# A nanobody against a Bacillota cupin domain

The starting design is a nanobody that sits against the β-strands of a cupin domain-containing protein from Bacillota, reaching them with all three CDR loops.

Target sequence: MTNPNRNFELFKVEVKPHCEYNSDGHAPKTQEYILVARGELTIQLATGKYVLKEGDSIHFDCYLPHIFINHLDTMLEFTDIIYYL

Starting nanobody: EVQLVESGGGLVQAGDSLRLSCTASGRTSGFQATAWFRQAPGKEREFVSVIDRFNGNTDYADSVRGRFSISADSAKNTVYLQMNSLKPEDTAVYYCAVARVWARSQLGDPSLYDHWGQGTQVTVSS

Modelled complex:
């Protein structure tokens, strides 16, 4: 069923030092776009691990499980857009 | 399981044009980036161009900007590299590669790319 009022969700995400956030994945046919605002984001995907610094961006298919990890001693902040196709 | 095949290489004269093709088969879904790299003898593989498979945005190495153009035909699972005004320094084996992420600051890094073709030789004589 289509939700005619939404094709995306936008989040501001904060991850405390040495913490992680696990996602079981989103609906099929979804894209995820991330822009790192502060700190350094490590993303674990089924295909590999990716490290993003301040100002870096990444987009990928997000229907599979993925993990956001803050390995640093400082706060991690990023914008997370979930786009439904 | 994805297979990439480059074609279109050959021997040309300086100033000529050439179009390379990268055709994907097998498991082709989920790739966010397709890039061309090249490697001259005795040198490291260097970034040439990339296309974002989600939105069509492109980028180019400074040495080819304005001369080379990357494009995609999704119906044929093919990405093209149009190379105009070829110079002897463009002589190399050209490789296509695909990545499952579009990581903006890392697009020129060969380690981002999960799968590679076997390459096609381009030789530009003076």
């Amino acid at each position: 069923m289509t939700n005619p009022n939404r094709n995306f969700e936008l989040f501001k995400v904060e991850v405390k030092p040495h913490c992680e956030y696990n996602s079981d994945g989103h609906a099929p046919k979804t894209q995820e776009y991330i822009l790192v605002a502060r700190g350094e984001l490590t993303i674990q995907l089924a295909t590999g691990k990716y490290v993003l610094k301040e100002g870096d961006s990444i987009h990928f298919d997000c229907y599979l499980p993925h993990i956001f990890i803050n390995h640093l001693d400082t706060m991690l902040e990023f914008t997370d857009i979930i786009y439904y196709l | 399981e994805v297979q990439l095949v480059e074609s279109g290489g050959g021997l040309v004269q300086a100033g000529d044009s050439l179009r390379l093709s990268c055709t994907a088969s097998g498991r082709t879904s989920g790739f966010q980036a397709t890039a061309w790299f090249r490697q001259a003898p005795g040198k490291e593989r260097e970034f040439v161009s990339v296309i974002d498979r989600f939105n069509g945005n492109t980028d180019y190495a400074d040495s080819v900007r304005g001369r080379f153009s990357i494009s995609a035909d999704s119906a044929k699972n093919t990405v093209y590299l149009q190379m105009n005004s070829l110079k002897p320094e463009d002589t190399a084996v050209y490789y296509c590669a695909v990545a499952r992420v579009w990581a903006r600051s890392q697009l020129g890094d060969p380690s981002l790319y999960d799968h590679w073709g076997q390459g096609t030789q381009v030789t530009v004589s003076s």

Residues are numbered sequentially along each chain, not by an antibody scheme. Every structure and every effect on binding described here is computed, and none has been measured.

The binder's CDR3 runs alongside a target strand, with Trp102 and Arg104 making backbone-to-backbone hydrogen bonds to target His59 and Ser57. Binder Val101, Ala103 and Leu112 cover a nonpolar patch formed by target Tyr50 and Ile58. Gln32 in CDR1 and Asp52 and Phe54 in CDR2 gather around target His59.

Each mutation is made in the binder, on the best design so far, and is compared with that design.

## Contacts across the three loops

Asp52 in CDR2 hydrogen-bonds to target His59. What does Asp52→Asn do to binding?

Prediction: It impairs binding, and the nanobody no longer has a reliable placement on the target. Asparagine is about the same size as aspartate but neutral, which suggests that the histidine prefers a carboxylate partner.

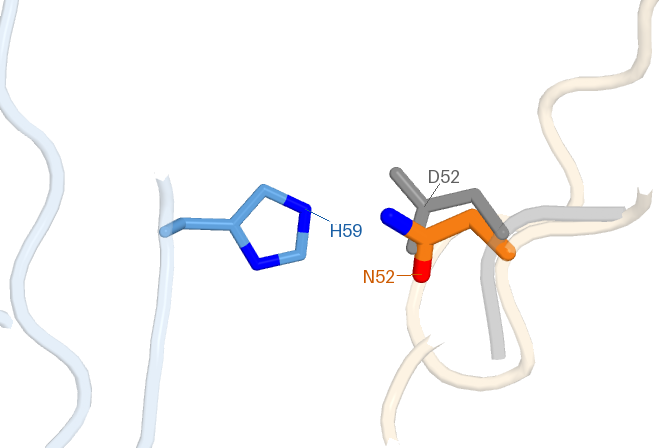
Asp52→Asn laid onto the earlier pose near target His59, with the old side chain gray, the new one orange and target residues blue. These views use one predicted model apiece and draw its polar contacts as dashes; the discussion ignores those that don't recur across predictions.

Leu112 in CDR3 rests against target Tyr50. Hypothetically, would Leu112→Ile make the nanobody a worse binder or a better one?

Prediction: Worse, with an uncertain pose. Both residues are nonpolar, but isoleucine branches closer to the backbone, so the contact with the target ring may depend on leucine's shape.

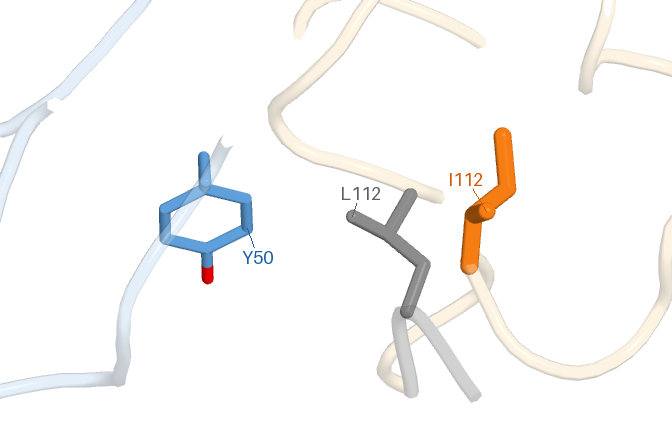
Leu112→Ile with target Tyr50.

Ser105 in CDR3 hydrogen-bonds to target Asp56. Gain, loss or no change from Ser105→Tyr?

Prediction: A large loss, and no convincing complex emerges. Tyrosine has a hydroxyl too, but at the far end of a ring, where it probably cannot replace serine's short link to the aspartate.

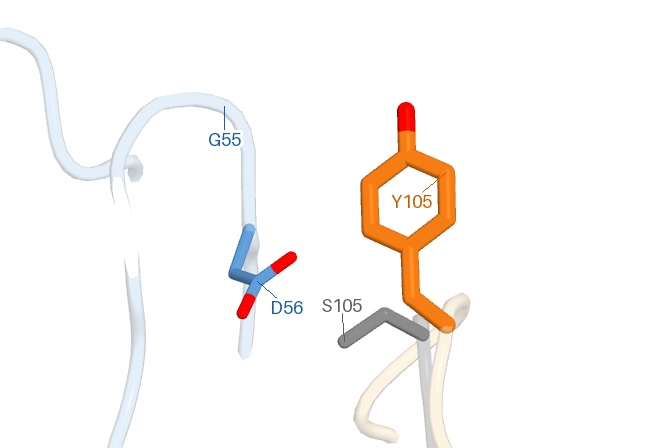
Ser105→Tyr laid onto the earlier pose, with target Gly55 and Asp56.

Gly30 in CDR1 only grazes target Asp61. Would Gly30→Ala count as an affinity-maturing mutation?

Prediction: No, it erodes the expected affinity and leaves the binding mode in doubt. So faint a contact does not explain the result. The loop may need a backbone conformation that glycine adopts more easily than other residues.

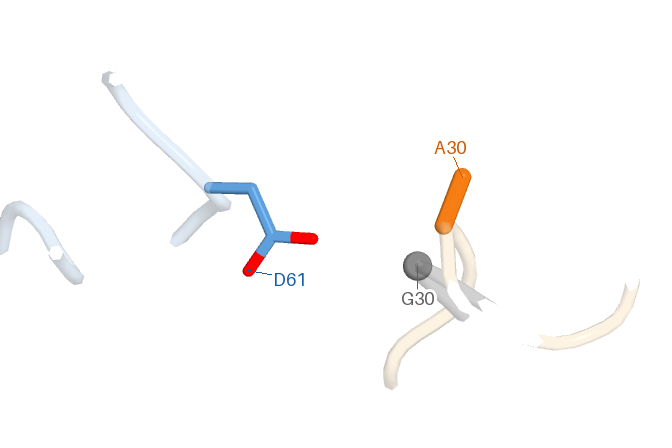
Gly30→Ala laid onto the earlier pose, with target Asp61.

Back at the CDR2 hydrogen bond to target His59, how does Asp52→Glu affect binding?

Prediction: It impairs binding severely, and the nanobody's position becomes uncertain. Glutamate keeps the charge but holds it one carbon farther out. Taken with the asparagine result, this suggests that both charge and reach matter.

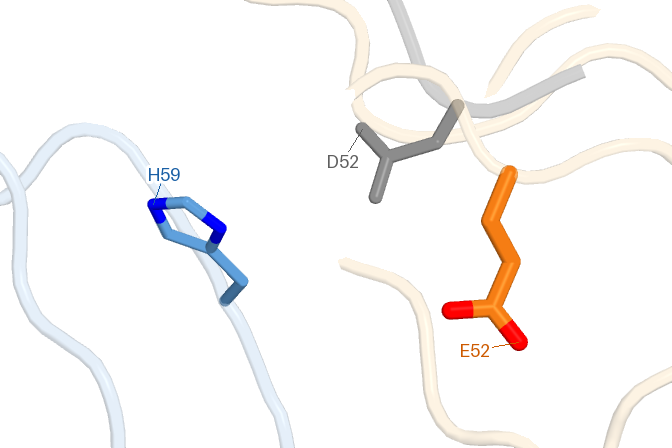
Asp52→Glu with target His59.

Leu112→Tyr puts an aromatic residue where leucine meets target Tyr50. Would the nanobody bind worse or better?

Prediction: Worse, with no dependable pose. Two tyrosine rings can stack well, but the space that leucine fills may not suit a larger, flatter side chain.

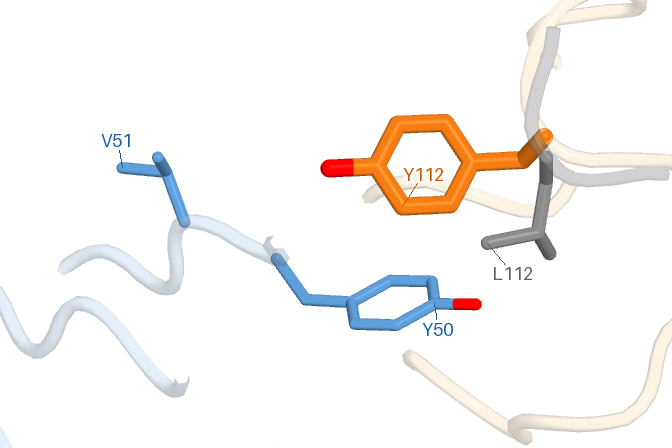
Leu112→Tyr with target Tyr50 and Val51.

Ser105→Phe replaces the serine bonded to target Asp56 with a nonpolar ring. Is that a gain, a loss or no change?

Prediction: A large loss, and the complex cannot be modelled with confidence. Phenylalanine has no side-chain donor to offer the aspartate. As with tyrosine, the missing serine hydroxyl is a likely cause, and bulk may add to it.

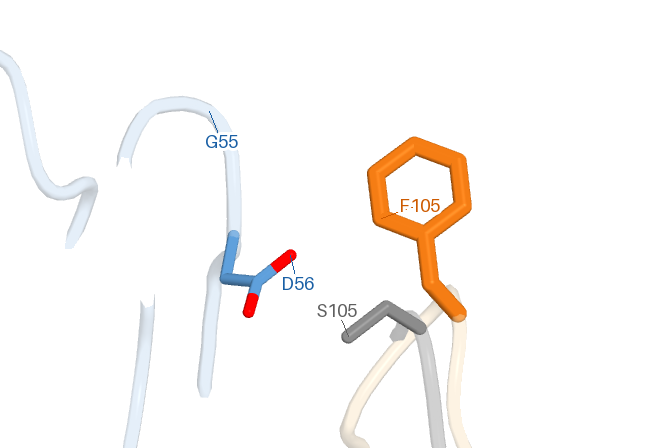
Ser105→Phe laid onto the earlier pose, with target Gly55 and Asp56.

## CDR3 over the Tyr50 and Ile58 patch

Ala103 in CDR3 lies against target Ile58. Would Ala103→Asn mature the nanobody's affinity?

Prediction: No, the expected affinity falls sharply and the pose becomes unreliable. An amide placed against isoleucine would probably give up its hydrogen bonds to water without finding replacements.

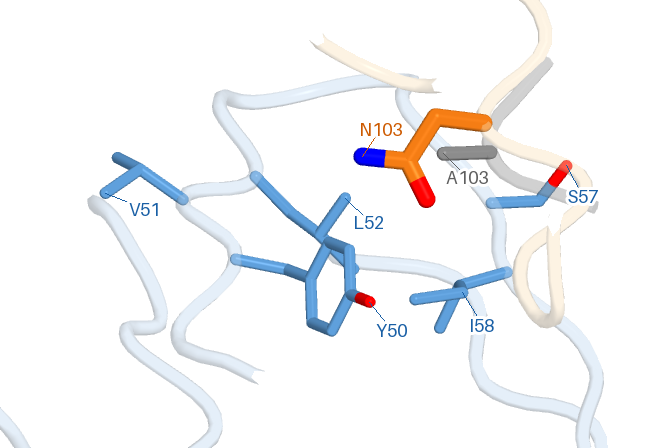
Ala103→Asn laid onto the earlier pose, with target Tyr50, Val51, Leu52, Ser57 and Ile58.

Val101 in CDR3 nestles against target Tyr50 and Ile58. What does Val101→Glu do to binding?

Prediction: It greatly impairs binding, and no clear docking arrangement remains. Glutamate is longer than valine and charged, so it likely fits this nonpolar patch poorly and is costly to bury there.

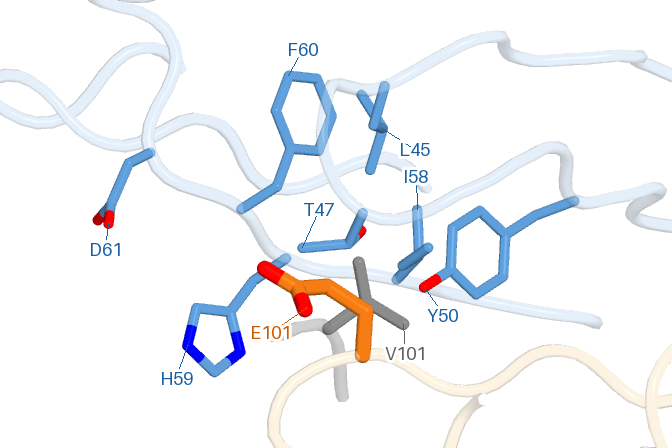
Val101→Glu with target residues including Leu45, Thr47, Tyr50, Ile58 and Phe60.

Leu112→Phe offers target Tyr50 a ring without a hydroxyl in place of its leucine partner. Worse or better?

Prediction: Worse, again without a trustworthy pose. Isoleucine, tyrosine and phenylalanine all trail leucine, so the position appears to need a particular shape as well as hydrophobicity.

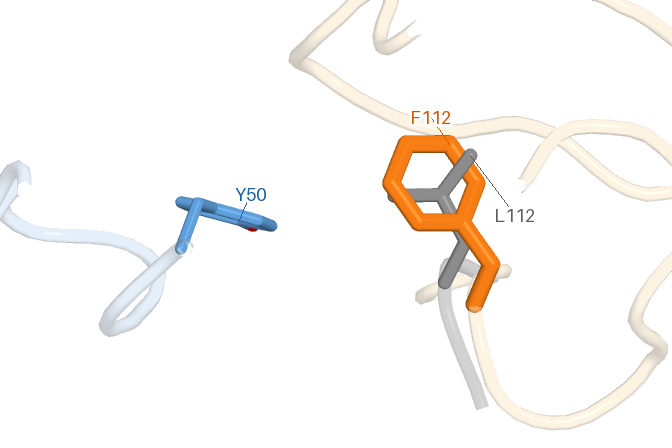
Leu112→Phe with target Tyr50.

Arg104 in CDR3 pairs with target Ser57 through backbone atoms. Gain, loss or no change from Arg104→Leu?

Prediction: A loss, with the nanobody's placement left uncertain. Leucine could make the same backbone bond, so that contact does not explain the outcome. Arginine's positive charge may be useful near target Asp56.

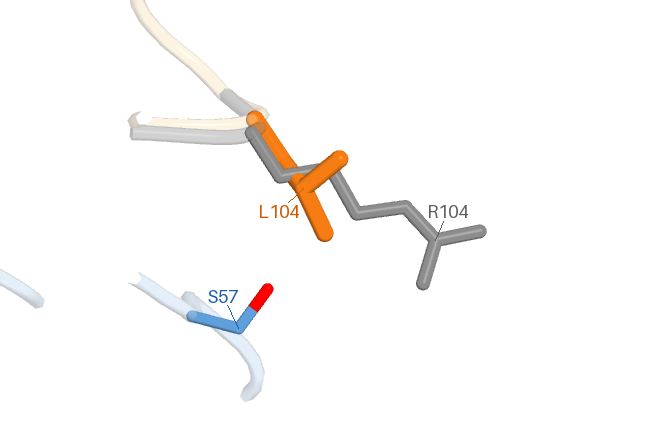
Arg104→Leu laid onto the earlier pose, with target Ser57.

## Around target Asp56 to Asp61

Gln32 in CDR1 hydrogen-bonds to target His59 and Asp61 and leans on target His59 and Phe60. Would Gln32→Ile be an affinity-maturing mutation?

Prediction: Yes, the expected affinity rises, and this becomes the best design so far. Ile32 gives up the hydrogen bonds but still lies against target His59 and Phe60. Elsewhere, binder Asn55 gains a hydrogen bond to target Tyr33, and the backbone of binder Ser105 gains one to target Asp56. Binder Trp102 stops packing against target His59.

A nonpolar side chain may suit this spot better than a flexible amide, though the shifts elsewhere could also contribute. Ile32 is carried forward.

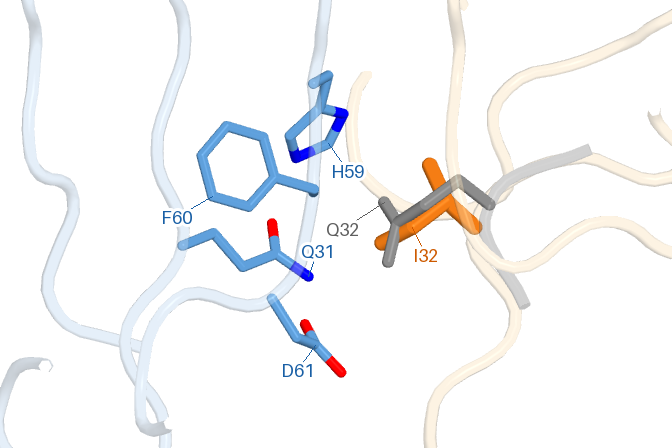
Gln32→Ile with target Gln31, His59, Phe60 and Asp61.

Ser105 now hydrogen-bonds to target Asp56 through both backbone and side chain. What effect does Ser105→Asp have on binding?

Prediction: It impairs binding heavily, and the pose is no longer credible. The mutation removes the hydroxyl donor and probably brings two negative charges together.

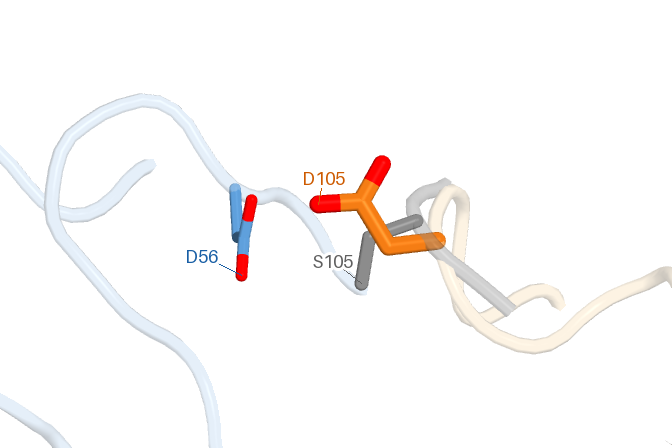
Ser105→Asp with target Asp56.

In the Ile32 design, Val101 touches target Phe60 as well as Tyr50 and Ile58. Hypothetically, would Val101→Phe make binding worse or better?

Prediction: Far worse, with no settled pose. Phenylalanine is nonpolar like its neighbours but may be too large to fit among them. Together with the glutamate result, this points to a site for a compact nonpolar residue.

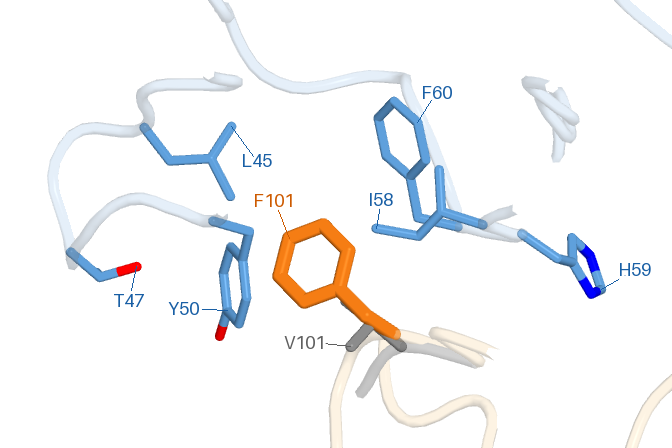
Val101→Phe with target residues including Leu45, Tyr50, Ile58 and Phe60.

Asp52 still hydrogen-bonds to target His59 now that Ile32 is present. Gain, loss or no change from Asp52→Asn in this setting?

Prediction: A large loss, greater than in the starting design, and the pose is again doubtful. Ile32 cannot hydrogen-bond to the histidine as glutamine did, so the interface may now depend more on the aspartate.

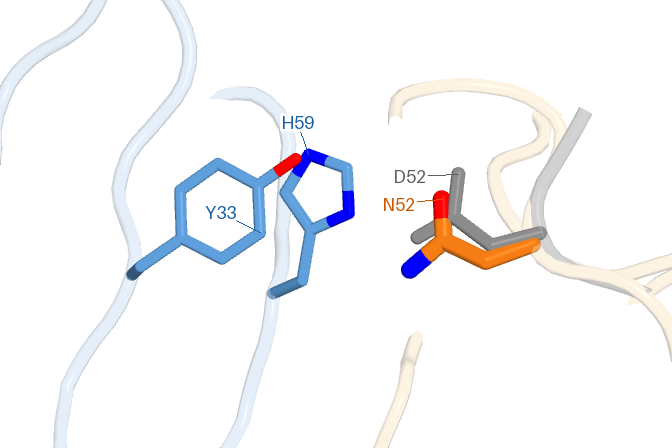
Asp52→Asn laid onto the pose of the Ile32 design, with target Tyr33 and His59.

Gly30 continues to brush past target Asp61. Would Gly30→Val be considered affinity-maturing?

Prediction: No, it erodes the expected affinity. Val30 makes no consistent contact with the target. Since alanine also does worse, glycine's value may lie in how it lets CDR1 bend, though the contacts cannot confirm this.

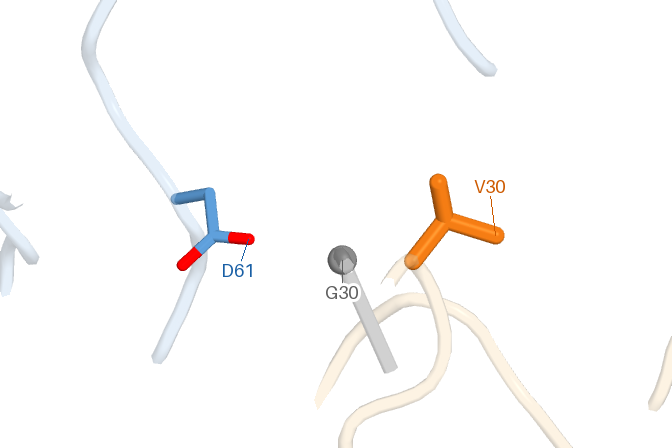
Gly30→Val with target Asp61.

Ala103 sets its methyl group against target Ile58. What does Ala103→Val do to binding?

Prediction: It greatly enhances binding, making this the best design so far. Val103 keeps the contact with target Ile58 and also reaches target Tyr50 and Leu52. Its extra methyl groups seem to fill nonpolar space that alanine leaves open. Asparagine is similar in size yet does far worse, so the added bulk probably needs to be hydrophobic. Val103 is carried forward with Ile32.

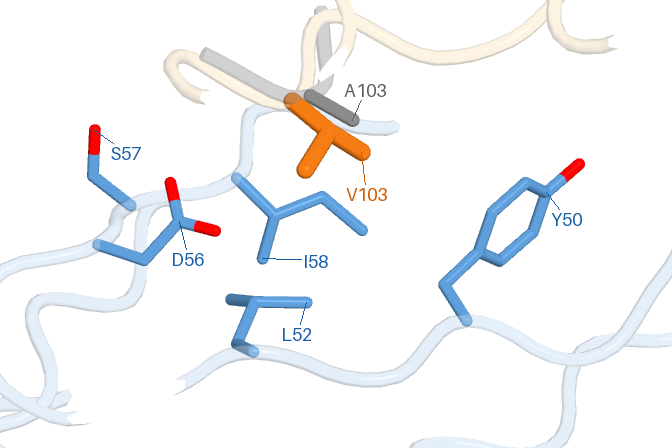
Ala103→Val with target Tyr50, Leu52, Asp56, Ser57 and Ile58.

Ser105 retains its backbone and side-chain hydrogen bonds to target Asp56. Would Ser105→Gly make this nanobody a worse binder or a better one?

Prediction: Far worse. Gly105 has no lasting contact with the target. Binder Val103 also loses touch with target Leu52, while binder Val101 picks up target Phe60. Glycine cannot crowd anything, so bulk alone does not account for the results at this position. Every replacement lacks a hydroxyl close to the backbone, which is probably what holds this part of CDR3 in place.

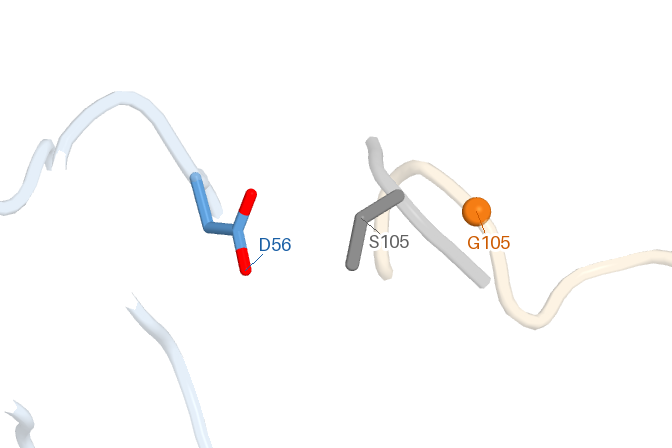
Ser105→Gly with target Asp56.

## The whole interface

The best design overall carries Gln32→Ile and Ala103→Val. It is predicted to bind far better than the starting design, and its interface is modelled with confidence.

Final nanobody: EVQLVESGGGLVQAGDSLRLSCTASGRTSGFIATAWFRQAPGKEREFVSVIDRFNGNTDYADSVRGRFSISADSAKNTVYLQMNSLKPEDTAVYYCAVARVWVRSQLGDPSLYDHWGQGTQVTVSS

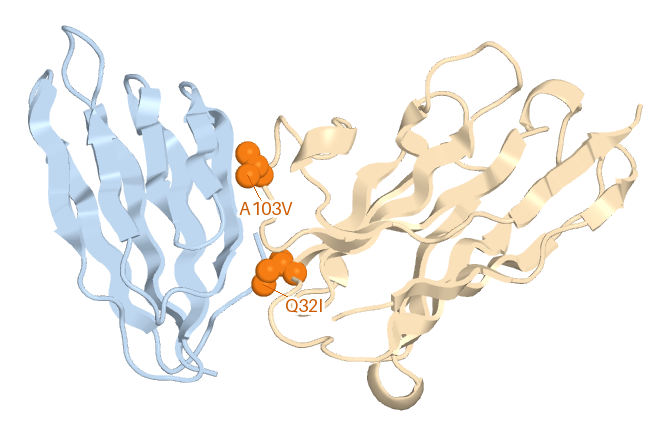
The final complex, with the target pale blue, the binder pale orange and the side chains that differ from the start shown as orange spheres.

What does this target want from a binder? The predictions favor a CDR3 that pairs its backbone with target Ser57 and His59 and lays well-fitted aliphatic side chains over target Tyr50, Leu52 and Ile58. That means valine at binder positions 101 and 103 and leucine at 112. Isoleucine is preferred to glutamine at binder position 32, against target His59.

The favored polar partners are short ones, with binder Asp52 meeting target His59 and binder Ser105 meeting target Asp56. Binder Gly30 is worth keeping, as is Arg104, which in the final design also hydrogen-bonds to the backbone of target Gly55. Binder Phe54, Asn55, Arg100, Trp102 and Gln106 contact the target too, but their side-chain preferences are untested.

The predictions argue against polar or charged side chains on the nonpolar patch and against aromatic rings at binder positions 101, 105 and 112. They also disfavor losing the hydroxyl beside target Asp56, or changing the charge or reach of the aspartate that meets target His59.